# Design review: a minibinder against a bacterial DUF2442 protein

The starting design was an 85-residue minibinder, built mostly of β-strands, that rested its first three strands against a bacterial DUF2442 domain-containing protein. All structures and outcomes described here came from computational prediction, and none was measured.

Target sequence: MPSLVAVSALPSYYLQVSYEDGTTGKVNLSHLVGQGVFSAWQDVSFFNQVKVGEFGELTWGQGIDLCPDALYLQLTGKSPEEVFPGSSLNSHA

Starting binder: RRIVIRAWPVADGWYSLRFRDVDDPDSPAEYARLYAEPPDENGYIPFPFVLPGEPEVAIRARDLDDFVRALREEYPDFEFELVLR

Computed backbone of the complex, before any changes:
């Protein structure tokens, strides 16, 4: 599974994301604004502070984060079976 | 010794799992990135788990809470914290 290498905020609650395999794209997060912990994004300067966290996640701090693997599947249209190893991976490194 | 398990649901009932040893200051932010497939017909998931330097194992459990319960039983000297998003 490729790692997230870059993220930046765009207008209208879009994010530009880039992955180590060269995959790039824009993700629309406007539908989440004002919901639960994402009410903090109503402050656009806070939304603009998104970064790649220590765990490779998309993070705004304060416990607000998103899964990079979910965004990768959304951008590529791939299924988990195409990109994730199966549960039968007792395989060797 | 304390392991944090960060979990996010992803597409089609899969989970993305990331494991961190929070008491090792020299460890990377995560020591493992694993993926759990959706439940079988009987409602069980073969959750992957690994300790640093050990072979990966599968722990059959019904959900994430059951997975953590099973880990605590198998590894009583460890503390496990689940962070589900």

Binder R6 and R85 formed salt bridges with target D65, and binder R18 formed one with target D69. Binder W8 lay against target E57 and C67, while binder V10, W14 and Y35 gathered around target F84. Binder R33 hydrogen-bonded to target S3. Each candidate was made from, and compared with, the best design so far, called the parent.

## 1. R33W

R33W came out ahead in the prediction. On the binder's third strand, arginine had reached target S3; tryptophan instead covered target F84 and P85 and hydrogen-bonded to the P85 backbone. A broad ring probably suited this nonpolar patch better than a charge. The pose also shifted, separating binder D12 from the like-charged target E81. This candidate became the parent.

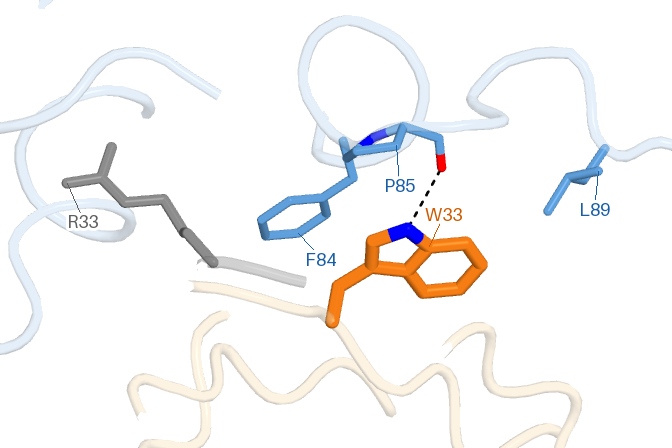
R33W near target F84, P85 and L89, with the old side chain in gray, the new one in orange and target residues in blue. Dashes in these pictures mark polar contacts in a single prediction; some don't hold up in repeat predictions, and the text doesn't count them.

## 2. A58I

A58I left predicted binding about the same. Neither residue at this fifth-strand position kept contact with the target, so the added bulk had no evident partner. The parent was retained.

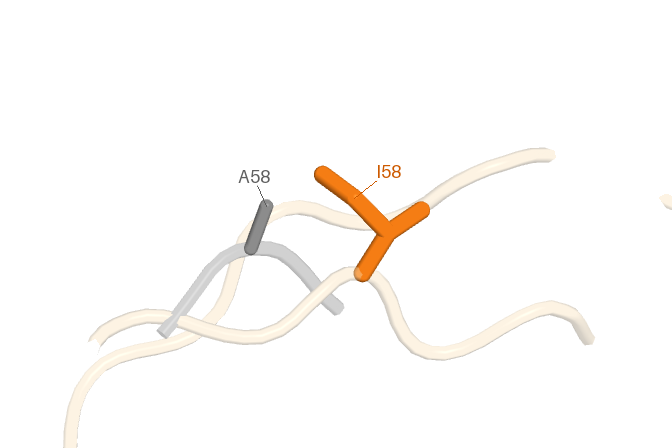
A58I, with no target residue close enough to draw.

## 3. A29T

With A29T, computed binding held roughly level. This binder loop position still touched target F55, and threonine added a hydrogen bond to the backbone of target E54 as the pose moved. An exposed hydrogen bond may gain little over one made with water. The mutation was not kept.

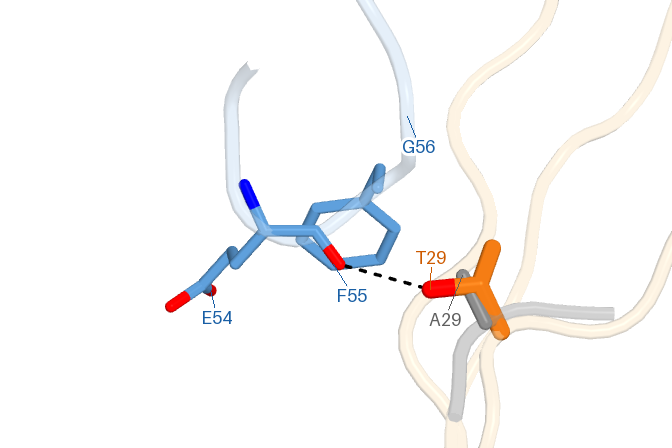
A29T beside target E54, F55 and G56.

## 4. R6K

R6K was predicted to stabilize the complex greatly. On the first strand, arginine had touched target F55 and paired with target D65. Lysine kept both and added a salt bridge to target E57, suggesting that its compact charged tip fitted better between the two carboxylates.

Elsewhere, binder W14 reached target S87, binder W33 met target M1, and binder R18 hydrogen-bonded to the target F55 backbone. This candidate became the parent.

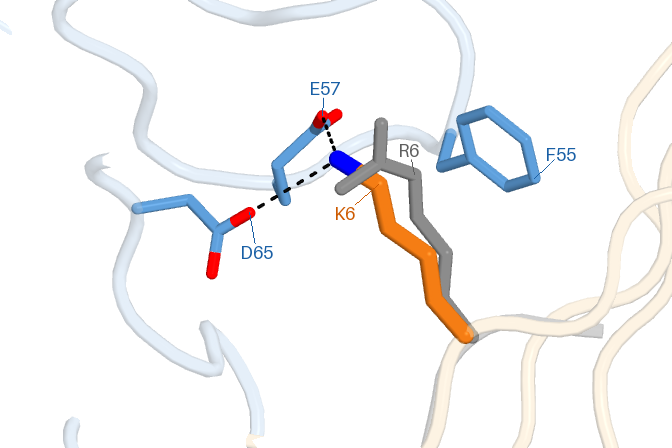
R6K among target F55, E57 and D65.

## 5. D26N, P28E, V83I

Together, D26N, P28E and V83I came out behind in the prediction. The first two lay in a binder loop and the third on the sixth strand, all without lasting target contact. Binder W14 lost target S87, but no single mutation could be blamed from this candidate. The set was dropped.

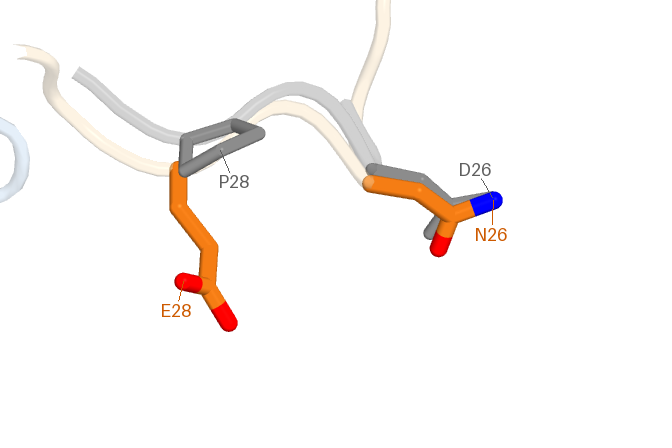
D26N and P28E, with no target residue near enough to show.

## 6. L84R

Computed binding went down with L84R. Neither side chain at this sixth-strand position engaged the target, yet the pose moved: binder W14 lost target S87, and binder W33 lost target M1 and a hydrogen bond it made to target D69 in the parent. The effect was presumably indirect, and leucine stayed.

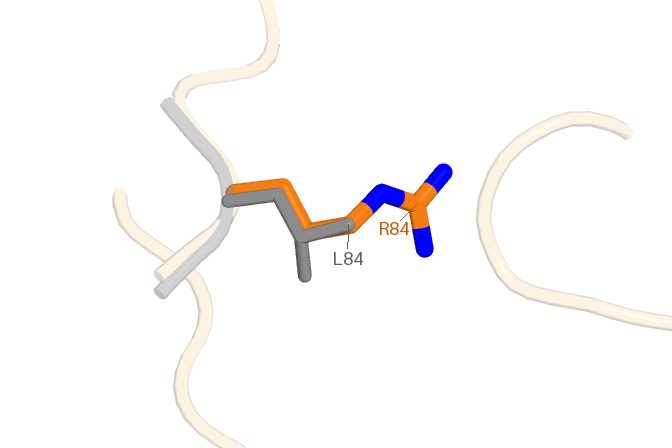
L84R, with no target residue in drawing range.

## 7. P46T

P46T was predicted to destabilize the complex. This fourth-strand position was off the interface, but the binder resettled, and its V10 and W14 lost target F84 and S87, respectively. Proline's restricted backbone may have helped hold the sheet's shape, and it was retained.

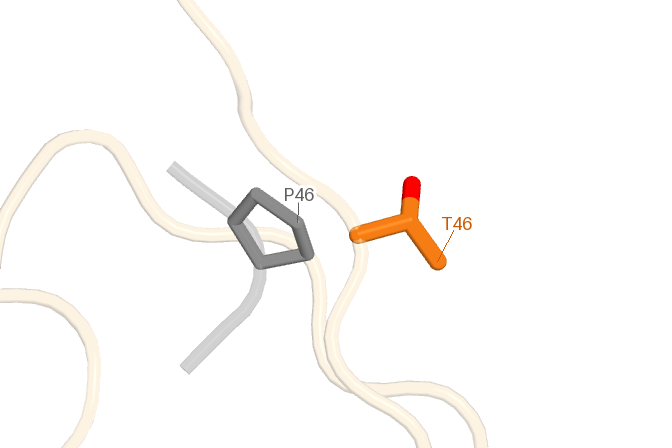
P46T, too far from the target for any of its residues to appear.

## 8. R85H

R85H lowered computed binding. The binder's terminal arginine had formed a salt bridge with target D65 and a hydrogen bond to the target G63 backbone. Histidine, shorter and mostly neutral, only grazed D65, and in the shifted pose binder W8 lost its hold on that aspartate too. Reach and charge both seemed to matter, and arginine stayed.

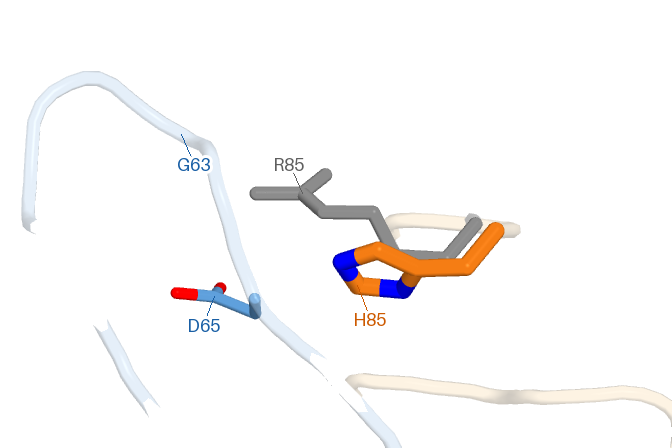
R85H beside target G63 and D65.

## 9. K6R, R18M, A29Y

The combination of K6R, R18M and A29Y fell far behind in the prediction. No reliable placement of the binder emerged, so the new contacts were unknown. K6R reversed a favorable mutation, R18M removed the charge paired with target D69, and A29Y added bulk beside target F55. Their shares could not be separated, and none was kept.

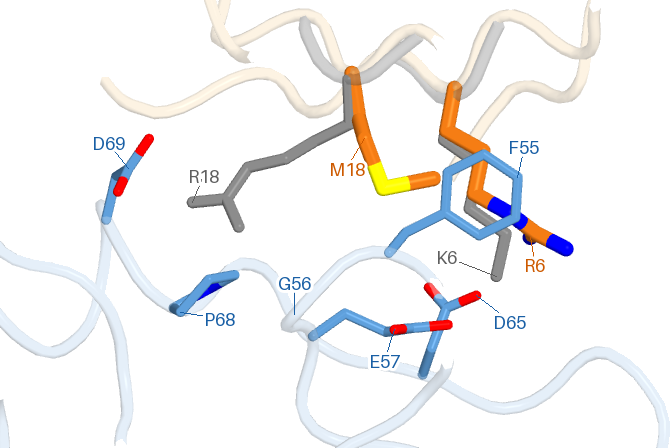
K6R and R18M laid onto the parent's pose, near target F55, E57, D65 and D69.

## 10. V68A

V68A came out behind in the prediction. The position lay in the binder's helix, without sustained target contact. Even so, binder V10 lost target C67, and binder R18 and W33 each lost a hydrogen bond. A smaller side chain might have supported the fold less well, so valine's role was plausibly structural. The parent stood.

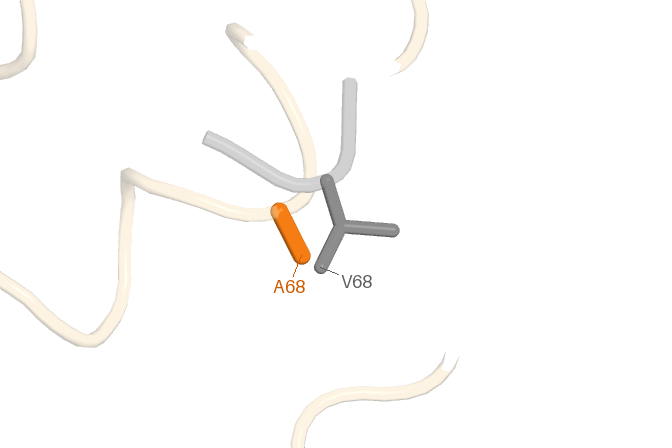
V68A, with no target residue nearby to draw.

## 11. K6R, R18P, R85F

Computed binding dropped sharply with K6R, R18P and R85F, and the model could not settle on a pose. All three positions had formed salt bridges with target E57, D65 or D69. Two now lost their charge, and proline could also have disrupted the second strand. The cause could not be pinned on one mutation, and the set was discarded.

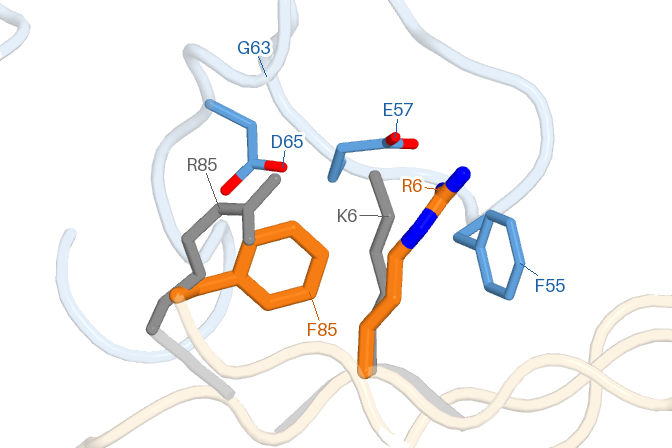
K6R and R85F laid onto the parent's pose, near target F55, E57, G63 and D65.

## 12. V83I

On its own, V83I was predicted to destabilize the complex, so it may have contributed to the result of candidate 5. Neither residue engaged the target. Binder W33 lost target M1 and its hydrogen bond to target D69, though the contacts did not reveal how one extra carbon caused this. Valine stayed.

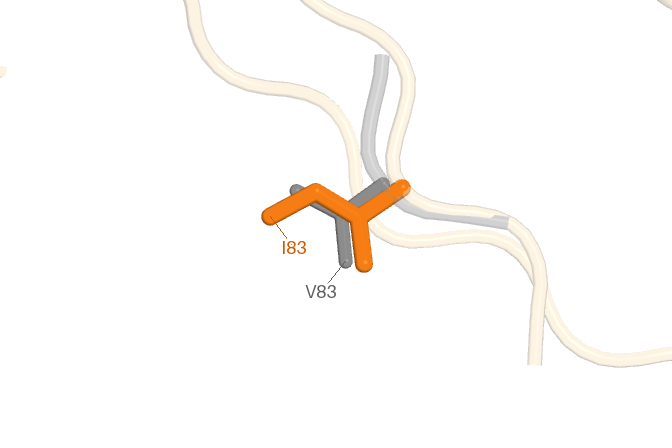
V83I, with no target residue close enough to show.

## 13. W33Y

Predicted binding went down with W33Y. Tyrosine still touched target M1, D69 and F84, but lost target P85 and the hydrogen bond to D69. Being aromatic was apparently not enough: tryptophan's larger ring and its NH donor seemed to fit this site better, and it was retained.

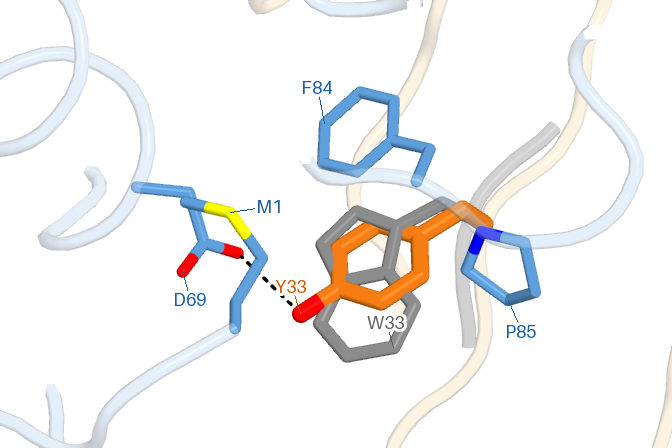
W33Y among target M1, D69, F84 and P85.

## 14. W33R

Restoring the original residue with W33R put the candidate behind in the prediction. Arginine made no persistent contact where tryptophan had spanned target M1, D69, F84 and P85. Even with an aspartate nearby, the site appeared to favor a broad ring over a positive charge. The parent was unchanged.

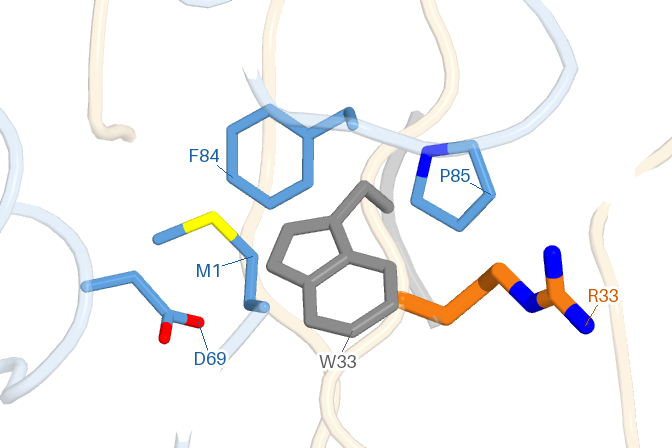
W33R near target M1, D69, F84 and P85.

## 15. W8Y

W8Y was predicted to destabilize the complex severely. On the first strand, tyrosine kept the hydrogen bond to target D65 and the contacts with target L66 and C67, but no longer reached target E57. Binder W14 lost target S87, and binder W33 lost its hydrogen bond to target D69. Tryptophan's full width probably helped seat the whole sheet, and it stayed.

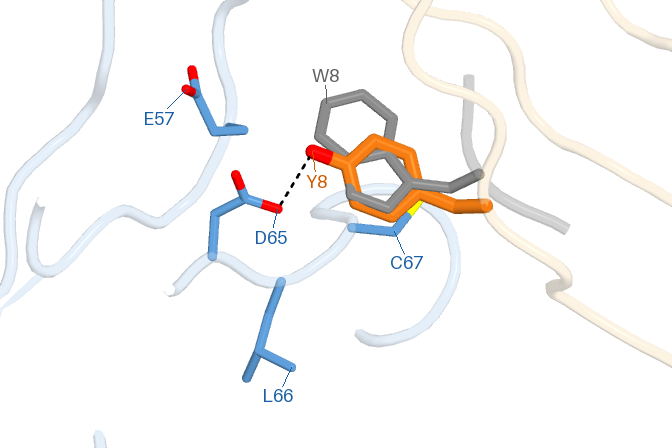
W8Y against target E57, D65, L66 and C67.

## 16. V10I

V10I reduced computed binding. Valine on the first strand had nestled among target C67, A70 and F84; isoleucine kept only the last two. The pose shifted, and binder W14 and W33 both lost contacts. The site seemed too snug for the larger side chain, and the mutation was dropped.

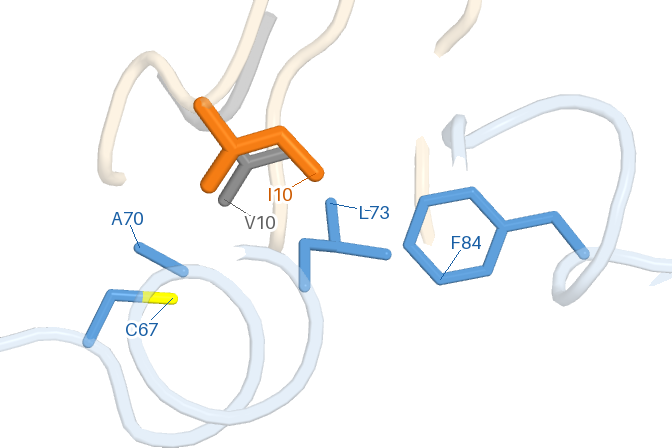
V10I among target C67, A70, L73 and F84.

## 17. Y31P, P48T, P52E

Y31P, P48T and P52E together came out ahead in the prediction. On the third strand, proline gave up tyrosine's faint contacts with target S3, F55 and G56. Binder T48, on the fourth strand, just brushed target N90, and E52, in a binder loop, brushed target M1.

Firmer gains appeared elsewhere: binder W8, V50 and R85 settled against target P68, P85 and G63, respectively, although binder R18 lost its hydrogen bond to the target backbone. The benefit may have been indirect and could not be credited to one mutation. All three were carried forward in the new parent.

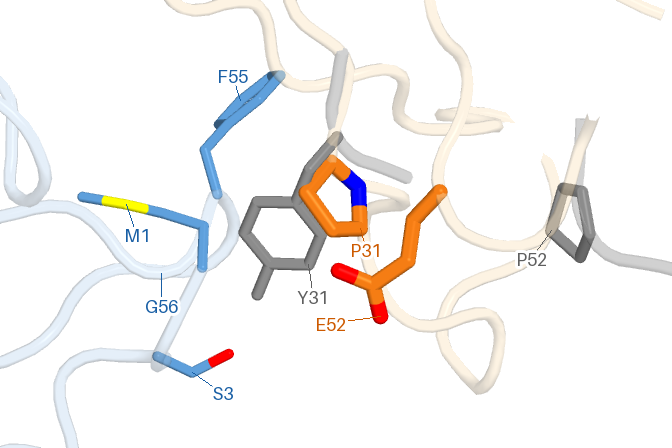
Y31P and P52E near target M1, S3, F55 and G56.

## 18. V68A, Y75F, L84R

Computed binding fell with V68A, Y75F and L84R. None of these binder positions held a target contact, and the interface offered no explanation. V68A and L84R had each been unfavorable in the previous parent, while the loop mutation Y75F was never tested alone. The set was not kept.

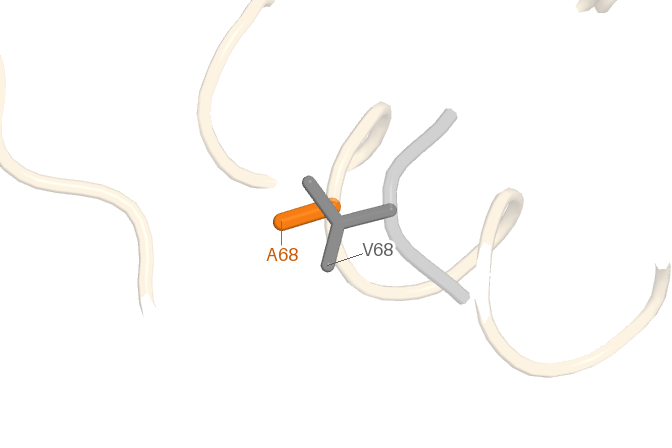
V68A, with no target residue within drawing distance.

## 19. A32G

A32G was predicted to destabilize the complex. This third-strand position did not engage the target, but its binder neighbor W33 lost the hydrogen bond to target D69. Glycine's flexibility may have loosened the strand presenting that ring. Alanine stayed.

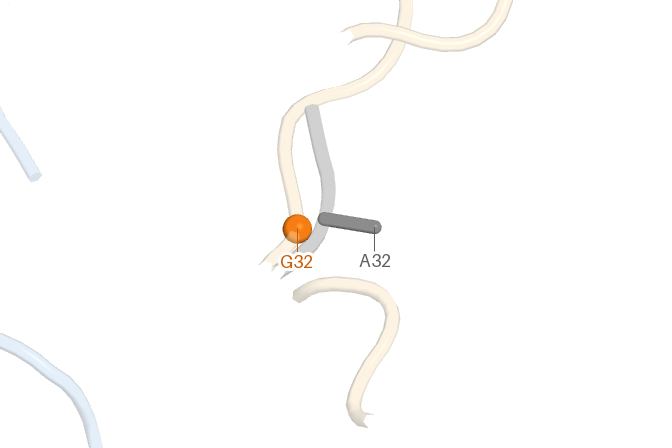
A32G, with no target residue near enough to draw.

## The final design and what this target wants

Candidate 17 was the best overall, carrying R6K, Y31P, R33W, P48T and P52E. It came out far ahead of the start in the prediction, with a confidently modelled interface.

Final binder: RRIVIKAWPVADGWYSLRFRDVDDPDSPAEPAWLYAEPPDENGYIPFTFVLEGEPEVAIRARDLDDFVRALREEYPDFEFELVLR

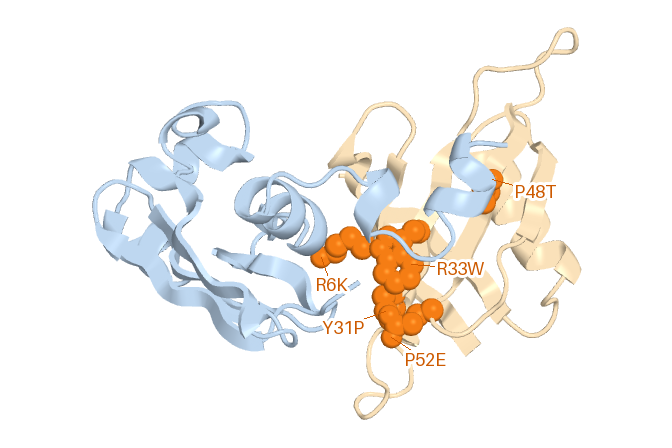
The final complex, with the target in pale blue, the binder in pale orange and side chains that differ from the start as orange spheres.

The predictions favored positive charges facing the target's acidic residues: lysine at binder position 6 for target E57 and D65, and arginine at position 85 for D65. Binder R18 paired with target D69, though it was never mutated alone, and binder R20 with target E54.

They also favored closely fitted nonpolar side chains: tryptophan at binder position 8 across target E57 and D65 to P68, valine at position 10 among target C67, A70 and F84, and tryptophan at position 33 over target M1, F84 and P85. Binder W14 covered target P80, E81, F84 and S87, but was untested.

The predictions argued against shrinking either tested tryptophan to tyrosine, enlarging binder V10, returning to arginine at binder positions 6 or 33, or removing the terminal charge. They also urged care with binder A32, P46, V68, V83 and L84, where the mutations tried lowered computed binding without directly engaging the target.